# Fitting an antibody to 8-oxo-dGTP diphosphatase

How does a flexible loop grip a surface where greasy side chains, charges and exposed backbone lie side by side? Nonpolar groups need something to lean on, and polar groups need partners to replace the water they lose. That was the problem posed by this site on 8-oxo-dGTP diphosphatase from Pseudonocardiaceae.

Target sequence: MHLAEMADLARQDAADGVEQQIVAALVDVDGRVLLLRRCAGDSRGGEWEFPGGKVDPGEDLNTALHREVREETGLRITGIADYLGSFDYTTASGRFNRQHTWSVRVEPVGEVRLTEHDAHTWVAKADEVPLSPDLAAILEKHLGPVL

Starting antibody Fv: VH: QVQLVQSGAEVKKPGSSVKVSCKASGGTFSYLPVGWVRQAPGQGLEWVGSVIPILGKANYARKFQGRVTITADKSSNIAYMELTSLRFEDTAVYYCARKRESRYETIGASTLSRMNVWGQGTTVTVSS VL: QSALTQPPSASGSPGQSVTISCTGTYNDVGYGFVASWYQQHAGKVPKLMIFEVRRRPSGVPDRFSGSKSGNTASLTVSGLQAEDEADYYCSSFEEKKVSLVFGGGTKLTVL

Structure prediction before any mutation:
Amino acid sequence: MHLAEMADLARQDAADGVEQQIVAALVDVDGRVLLLRRCAGDSRGGEWEFPGGKVDPGEDLNTALHREVREETGLRITGIADYLGSFDYTTASGRFNRQHTWSVRVEPVGEVRLTEHDAHTWVAKADEVPLSPDLAAILEKHLGPVL
Amino acid sequence: QVQLVQSGAEVKKPGSSVKVSCKASGGTFSYLPVGWVRQAPGQGLEWVGSVIPILGKANYARKFQGRVTITADKSSNIAYMELTSLRFEDTAVYYCARKRESRYETIGASTLSRMNVWGQGTTVTVSS
Amino acid sequence: QSALTQPPSASGSPGQSVTISCTGTYNDVGYGFVASWYQQHAGKVPKLMIFEVRRRPSGVPDRFSGSKSGNTASLTVSGLQAEDEADYYCSSFEEKKVSLVFGGGTKLTVL
């Protein structure tokens, strides 16, 4: 059961002074992982990322994760598998953000429908598209043997 | 709690190379970067570079590009920094450092901004 | 990665406050200027005092505080004590390049 773990993460985020929580989903279908490309006109346009986004005020991590994946891809999460870790960054406006990432299962894959991104791809290896070191490390943790 | 223990002091001649080791004990090695920082006598802290062990990919400060190789051996939990073509100016204490592992696994190159676990330092002296 | 400029020295009497500045020239596109501060006593390893501009690690007294305005970060040490005499380094991390830079350091003297 992941809800207790998510509650613990939220408490740690508050204790650490995190100003904005981000949730992200590593969607794995048959060993291939979904990545989305940010629109060219957006902040950090052209960068590849996992589906995800900001946690809304008053919203818990689980609800935000399901909502963001549905909104950005049209896919519906049927289960949360593993917590893959977190990383921190400070935005241009100075906000201290933390992204949490989980691997997830979705309903049998239908067509990915994008709302905020301009491309998607399914990768089996971290070097198939340019990824930040943080995202590449998350993907390698998911793909690699259990240590 | 993670601890970082470095190899012992080295005396080297100009033109040679040195390889400093940094063994991590207590905690997860693979997902947090290990940074390398040096300090010449009477001087300030200077960034050398880092490695994220699970990626096996290093990043180097521009000053050291071409002379430094930073690697990690996940099976032994040891990071290495090798500096070649040594000069007198390379005389320094070399530190490895990283963020302390939290109760929850944390991944991120940005943890290099939060280095709160430091090795004891390895003095490298370059003299003829 | 940008250079970070600190004054080479600072001083104060016990009980006073001292502020050390750290000015950078660059930020990552899409990321803000983020400073960390390290304290180093002679012969010792550096100790992280402040991260993410103003956050204190557990065990660092609240008389150490951080702030920023634009590309200038500041470390303020209030209620100055003799043991605060040390070298202080700011650092900044560049996310895209996975690169760090240190300021030249400030020697804080307690008079």

All structures and binding outcomes here were computed, and none was measured. H: and L: mark the antibody's heavy and light chains, each numbered sequentially, and unprefixed residues belong to the target. Each design was built on the running best and compared with it.

At the start, CDR-H3 and CDR-L1 made backbone hydrogen bonds to the strand residues S86, T90 and T91, while CDR-H2 rested on the helix around A137.

## L:G30→L

This swap in CDR-L1 gave a poorer predicted binder. Glycine had only grazed S43, T91 and A92. Leucine formed a backbone hydrogen bond with A92, but L:G32 lost its backbone pairing with T90 and T91. Glycine may allow a loop shape that leucine cannot. The start remained the running best.

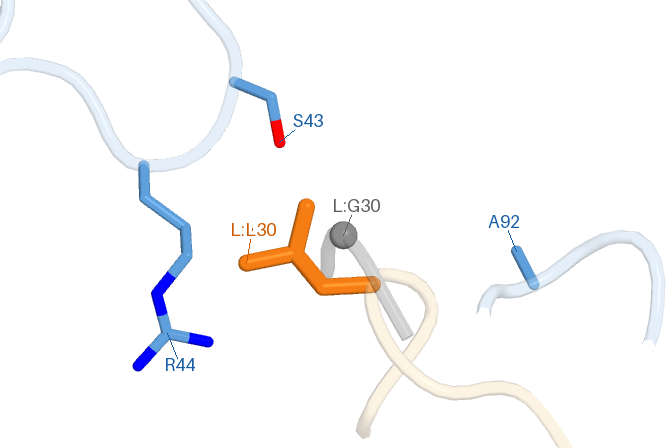
L:G30→L near S43, R44 and A92, with the old side chain gray, the new one orange and target residues blue. These views use one predicted model apiece and draw its polar contacts as dashes; only those that persist from model to model count as bonds in the text.

## H:Y104→M

With methionine at this CDR-H3 position, the modelled interface deteriorated. Tyrosine had lain against helix residues D8 and L9, whereas methionine reached L9, Q12, S86, R98 and H100. Meanwhile, L:Y31 left Y89 and the L:G32 backbone bonds disappeared. A flexible chain may position the loop less well than a ring.

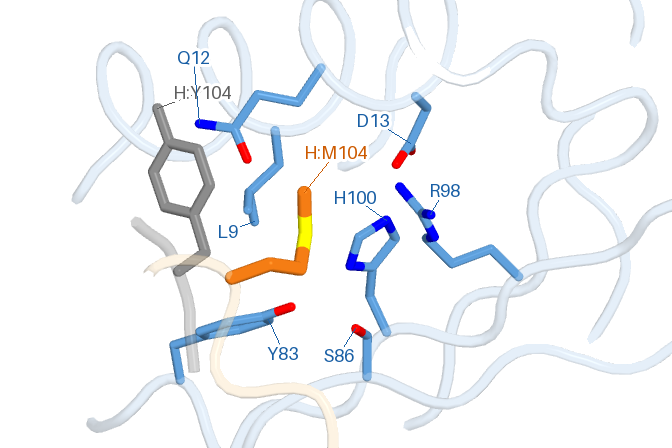
H:Y104→M with L9, Q12, S86, R98 and H100.

## H:Y104→F

Phenylalanine left the prediction essentially unchanged. The ring kept D8 and L9 and added Y83, although H:E105 lost its salt bridge to K141. The hydroxyl therefore seemed dispensable, but with nothing gained overall, tyrosine stayed.

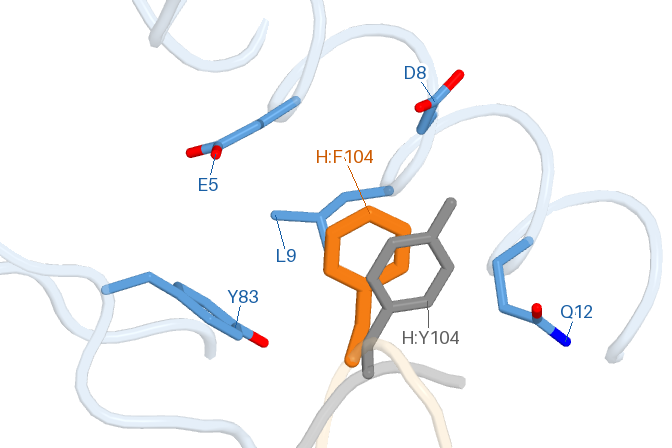
H:Y104→F beside D8, L9 and Y83.

## H:I107→N

The calculation strongly disfavored this CDR-H3 swap. Both residues paired with the S86 backbone, but only isoleucine packed against I138. L:R55 picked up D16, while the L:G32 backbone bonds were lost and L:E52 came near the like-charged D88. A polar amide was probably a poor substitute beside nonpolar I138.

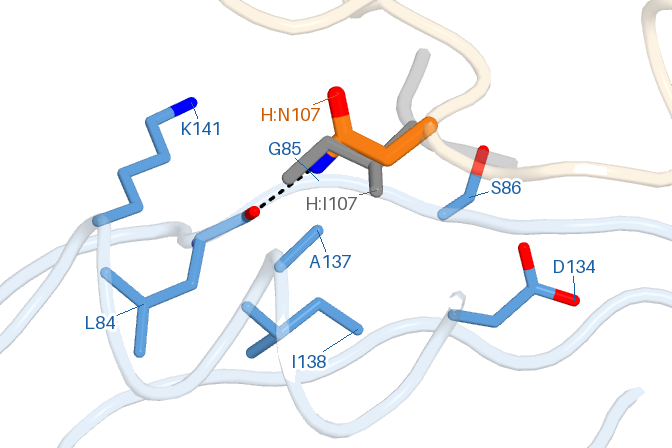
H:I107→N with S86, A137 and I138.

## H:S110→W

Tryptophan here in CDR-H3 made a poorer predicted binder. Serine had hydrogen-bonded to the D88 backbone, and the indole instead lay against D88 and Y89. The light chain gained polar contacts with R44, but L:G32 again let go of T90 and T91. The added bulk may have displaced the neighboring loop.

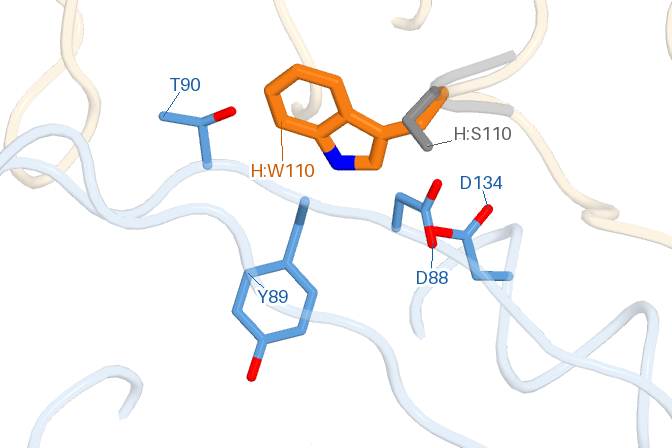
H:S110→W next to D88 and Y89.

## H:I52→L and L:R55→M

Together, these swaps improved the modelled interface. In CDR-H2, isoleucine had brushed P133, and leucine brushed A137 as well. In CDR-L2, arginine had formed a salt bridge with E19, hydrogen-bonded to the G17 backbone and touched F96. Methionine simply packed against D16 and G17. H:S110 also lost its bond to D88.

These contacts did not readily explain the gain, and neither swap was tested alone. Both were carried into the new running best.

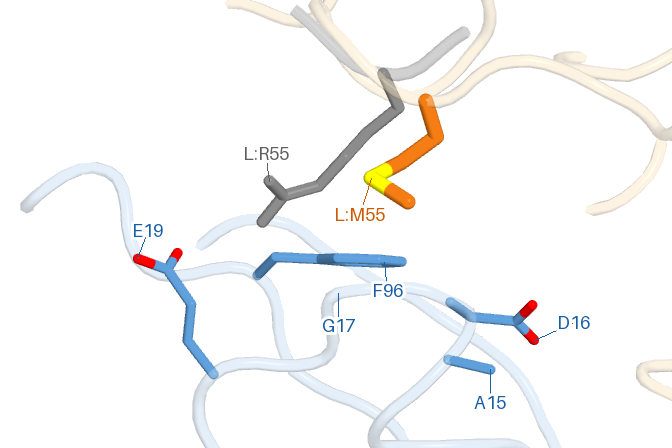
L:R55→M near D16, G17, E19 and F96.

## H:R103→E and L:Y31→N

This pair was a far poorer predicted binder. The CDR-H3 arginine had been just within reach of D8, and the CDR-L1 tyrosine had rested on R44 and Y89. The variant could not be placed reliably on the target. Repulsion from D8 or the loss of the ring could have contributed, but their effects could not be separated.

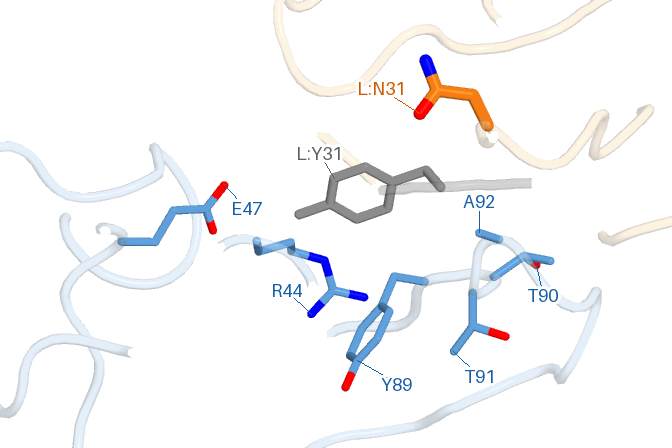
L:Y31→N laid onto the earlier design's pose, with R44 and Y89.

## H:S110→N

The calculation was about indifferent to asparagine. In the running best, serine made a hydrogen bond involving backbone with D134, whereas asparagine packed against D88. L:K96 lost its salt bridge to E47 and L:V98 left P133, but L:E95 moved away from the like-charged D134. A modest polar side chain seemed tolerable, and serine was retained.

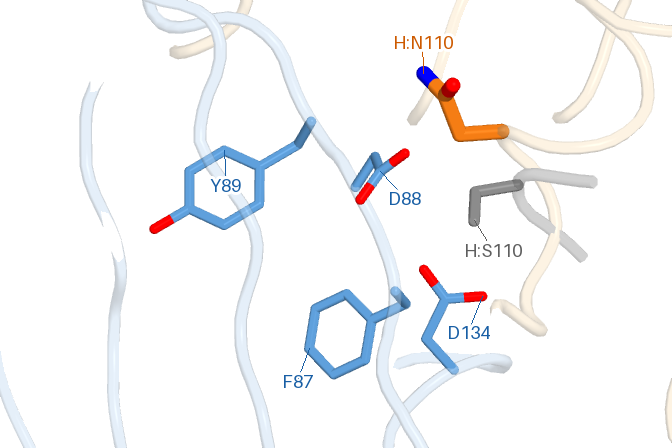
H:S110→N with D88 and D134.

## H:T106→L

Leucine at this CDR-H3 position made no appreciable predicted difference. It traded threonine's hydrogen bond to S86 for packing against S86 and F87, and H:Y104 lost touch with E5. Nonpolar contact may have compensated for the missing bond. Threonine stayed.

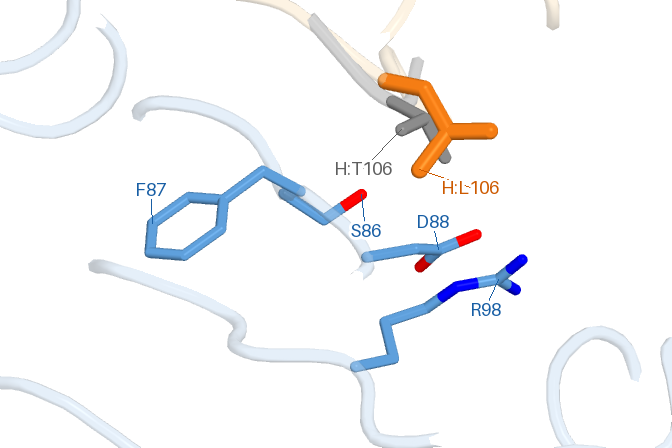
H:T106→L beside S86 and F87.

## H:Y104→L

The modelled interface deteriorated sharply. Tyrosine had covered E5, D8 and L9, while leucine touched L9 and Q12 and made a backbone-mediated hydrogen bond with Y83. L:M55 gained F96, but the L:G32 backbone bonds vanished. With phenylalanine tolerated and methionine disfavored, this suggested that the helix face suited a flat aromatic ring better than an aliphatic chain.

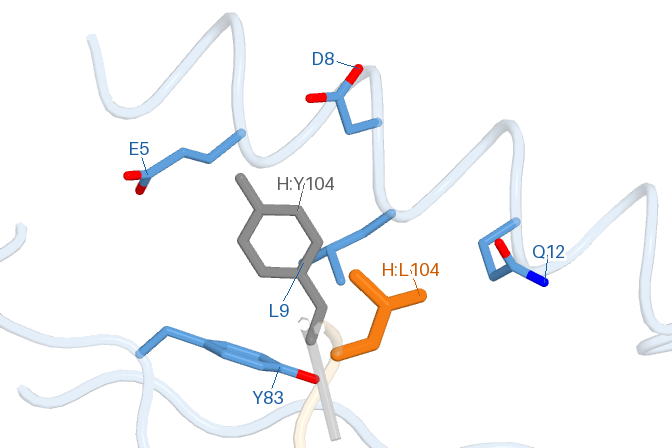
H:Y104→L with E5, D8, L9, Q12 and Y83.

## H:G108→R and H:S110→I

These CDR-H3 swaps were strongly disfavored by the calculation. Glycine had sat at the edge of D134, and serine had hydrogen-bonded to it. No dependable arrangement of the complex emerged afterward. Arginine might have offered D134 a complementary charge, but enlarging both residues may have crowded the loop. Neither swap could be blamed alone.

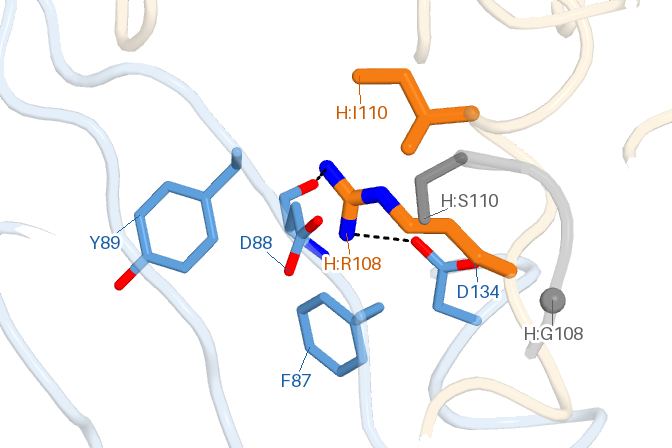
H:G108→R and H:S110→I near D88, Y89 and D134.

## L:V34→A

Alanine in this CDR-L1 position produced a better predicted binder. It packed against T90 as valine had, and H:S110 regained its hydrogen bond to the D88 backbone. A methyl group was apparently enough, and may have let the loops settle more comfortably against the strand. This became the running best.

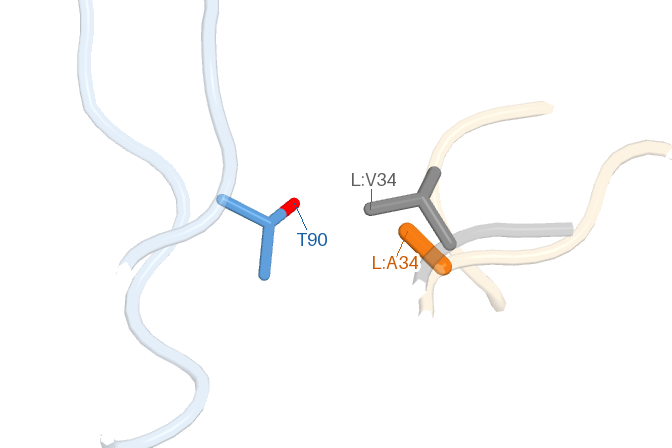
L:V34→A against T90.

## H:T106→D

Aspartate gave a far poorer predicted binder. Threonine had hydrogen-bonded to S86, but this variant had no trustworthy docked position. Because leucine had been tolerated, losing the hydroxyl was an unlikely explanation. More plausibly, a carboxylate was costly to bury against the strand, with acidic D88 nearby.

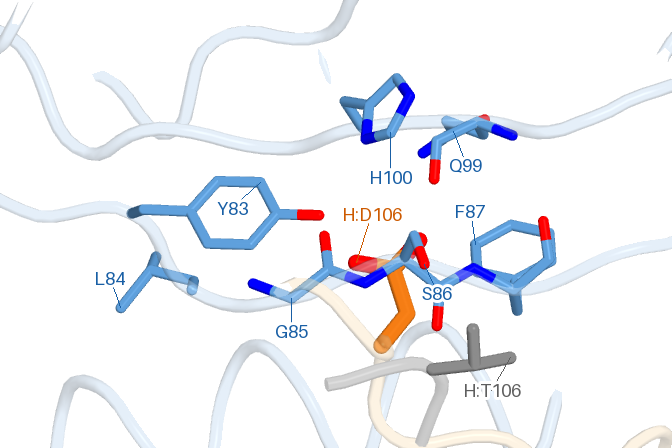
H:T106→D laid onto the earlier design's pose, with G85, S86 and F87.

## L:Y31→H

The calculation favored histidine here in CDR-L1. Tyrosine had contacted both R44 and Y89, and histidine kept only Y89. R44 now formed a salt bridge with L:D28 and a backbone-mediated hydrogen bond with L:V29, while L:E52 gained packing against Y89. H:L55 left P133, L:M55 left D16, and the H:S110 bond to D88 was lost.

The smaller ring may have preserved aromatic contact while freeing R44 for polar partners. The swap joined the running best.

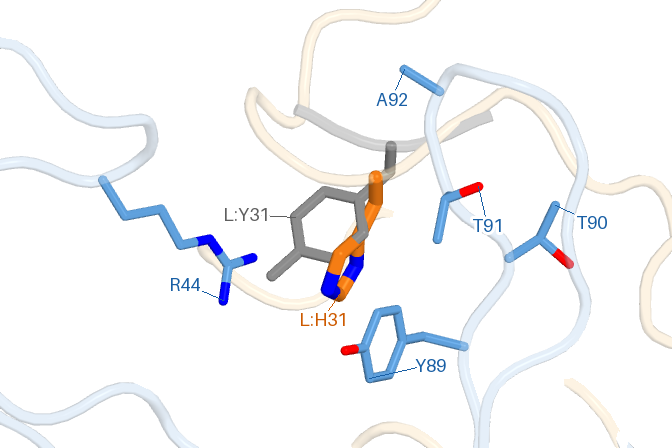
L:Y31→H with R44 and Y89.

## L:A34→Y and L:F51→V

With this pair, the modelled interface deteriorated greatly. Tyrosine still touched T90, as alanine had. The framework phenylalanine had skimmed F96, whereas valine made no lasting target contact. H:R114 gained packing against D88, but L:D28 and L:V29 released R44, and L:H31 left Y89. Crowding at L:34 would fit the earlier gain from alanine, though the framework swap could also have been responsible.

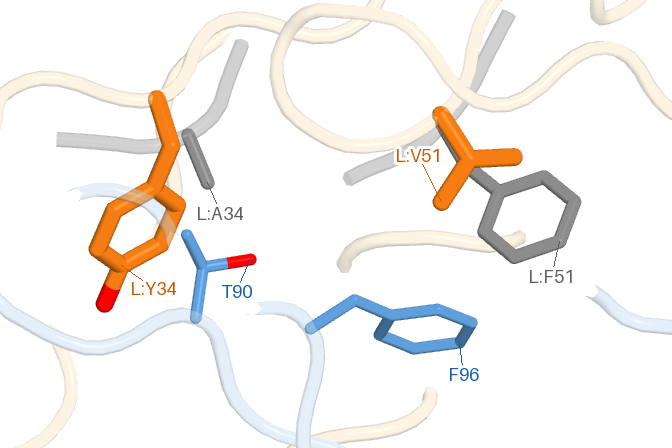
L:A34→Y and L:F51→V with T90 and F96.

## What this target wants

The overall best design carried H:I52→L, L:R55→M, L:V34→A and L:Y31→H. It was a far better predicted binder than the start, and its interface was modelled with confidence.

Final sequence: VH: QVQLVQSGAEVKKPGSSVKVSCKASGGTFSYLPVGWVRQAPGQGLEWVGSVLPILGKANYARKFQGRVTITADKSSNIAYMELTSLRFEDTAVYYCARKRESRYETIGASTLSRMNVWGQGTTVTVSS VL: QSALTQPPSASGSPGQSVTISCTGTYNDVGHGFAASWYQQHAGKVPKLMIFEVRMRPSGVPDRFSGSKSGNTASLTVSGLQAEDEADYYCSSFEEKKVSLVFGGGTKLTVL

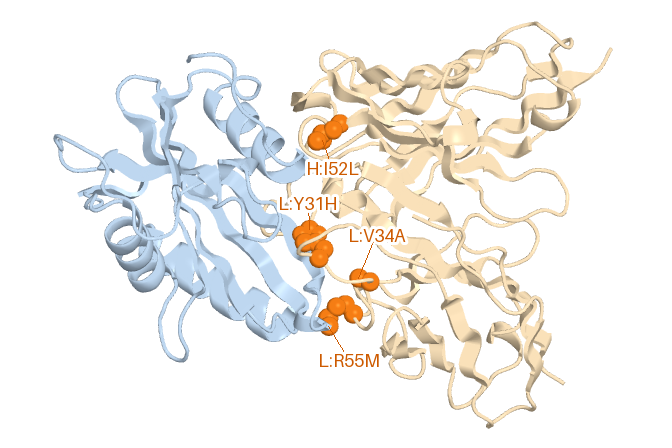
The whole final complex, with the target pale blue, the binder pale orange and side chains that differ from the start as orange spheres.

The predictions favored keeping backbone paired with the target's strand: H:E105 and H:I107 with S86, and L:G32 with T90 and T91. Loss of the L:G32 pairing recurred among disfavored designs, even those that gained contacts elsewhere.

Around that backbone, they favored an aromatic ring at H:104 against L9 and nonpolar isoleucine at H:107 against I138. In CDR-L1, they preferred glycine at L:30, histidine at L:31 against Y89 and a small residue at L:34 against T90. Serine or asparagine suited H:110, and uncharged threonine or leucine suited H:106. Leucine at H:52 and methionine at L:55 were supported only as a pair.

The final model also placed H:I54 and H:L55 on the A137 helix. Salt bridges joined H:E105 to K141, H:R114 to D88, L:D28 and L:E95 to R44, L:R54 to E19 and L:K96 to E47, although none of these antibody residues was varied.

The calculations argued against an aliphatic chain at H:104, a polar amide at H:107, a negative charge at H:106, and bulk at L:30 or H:110.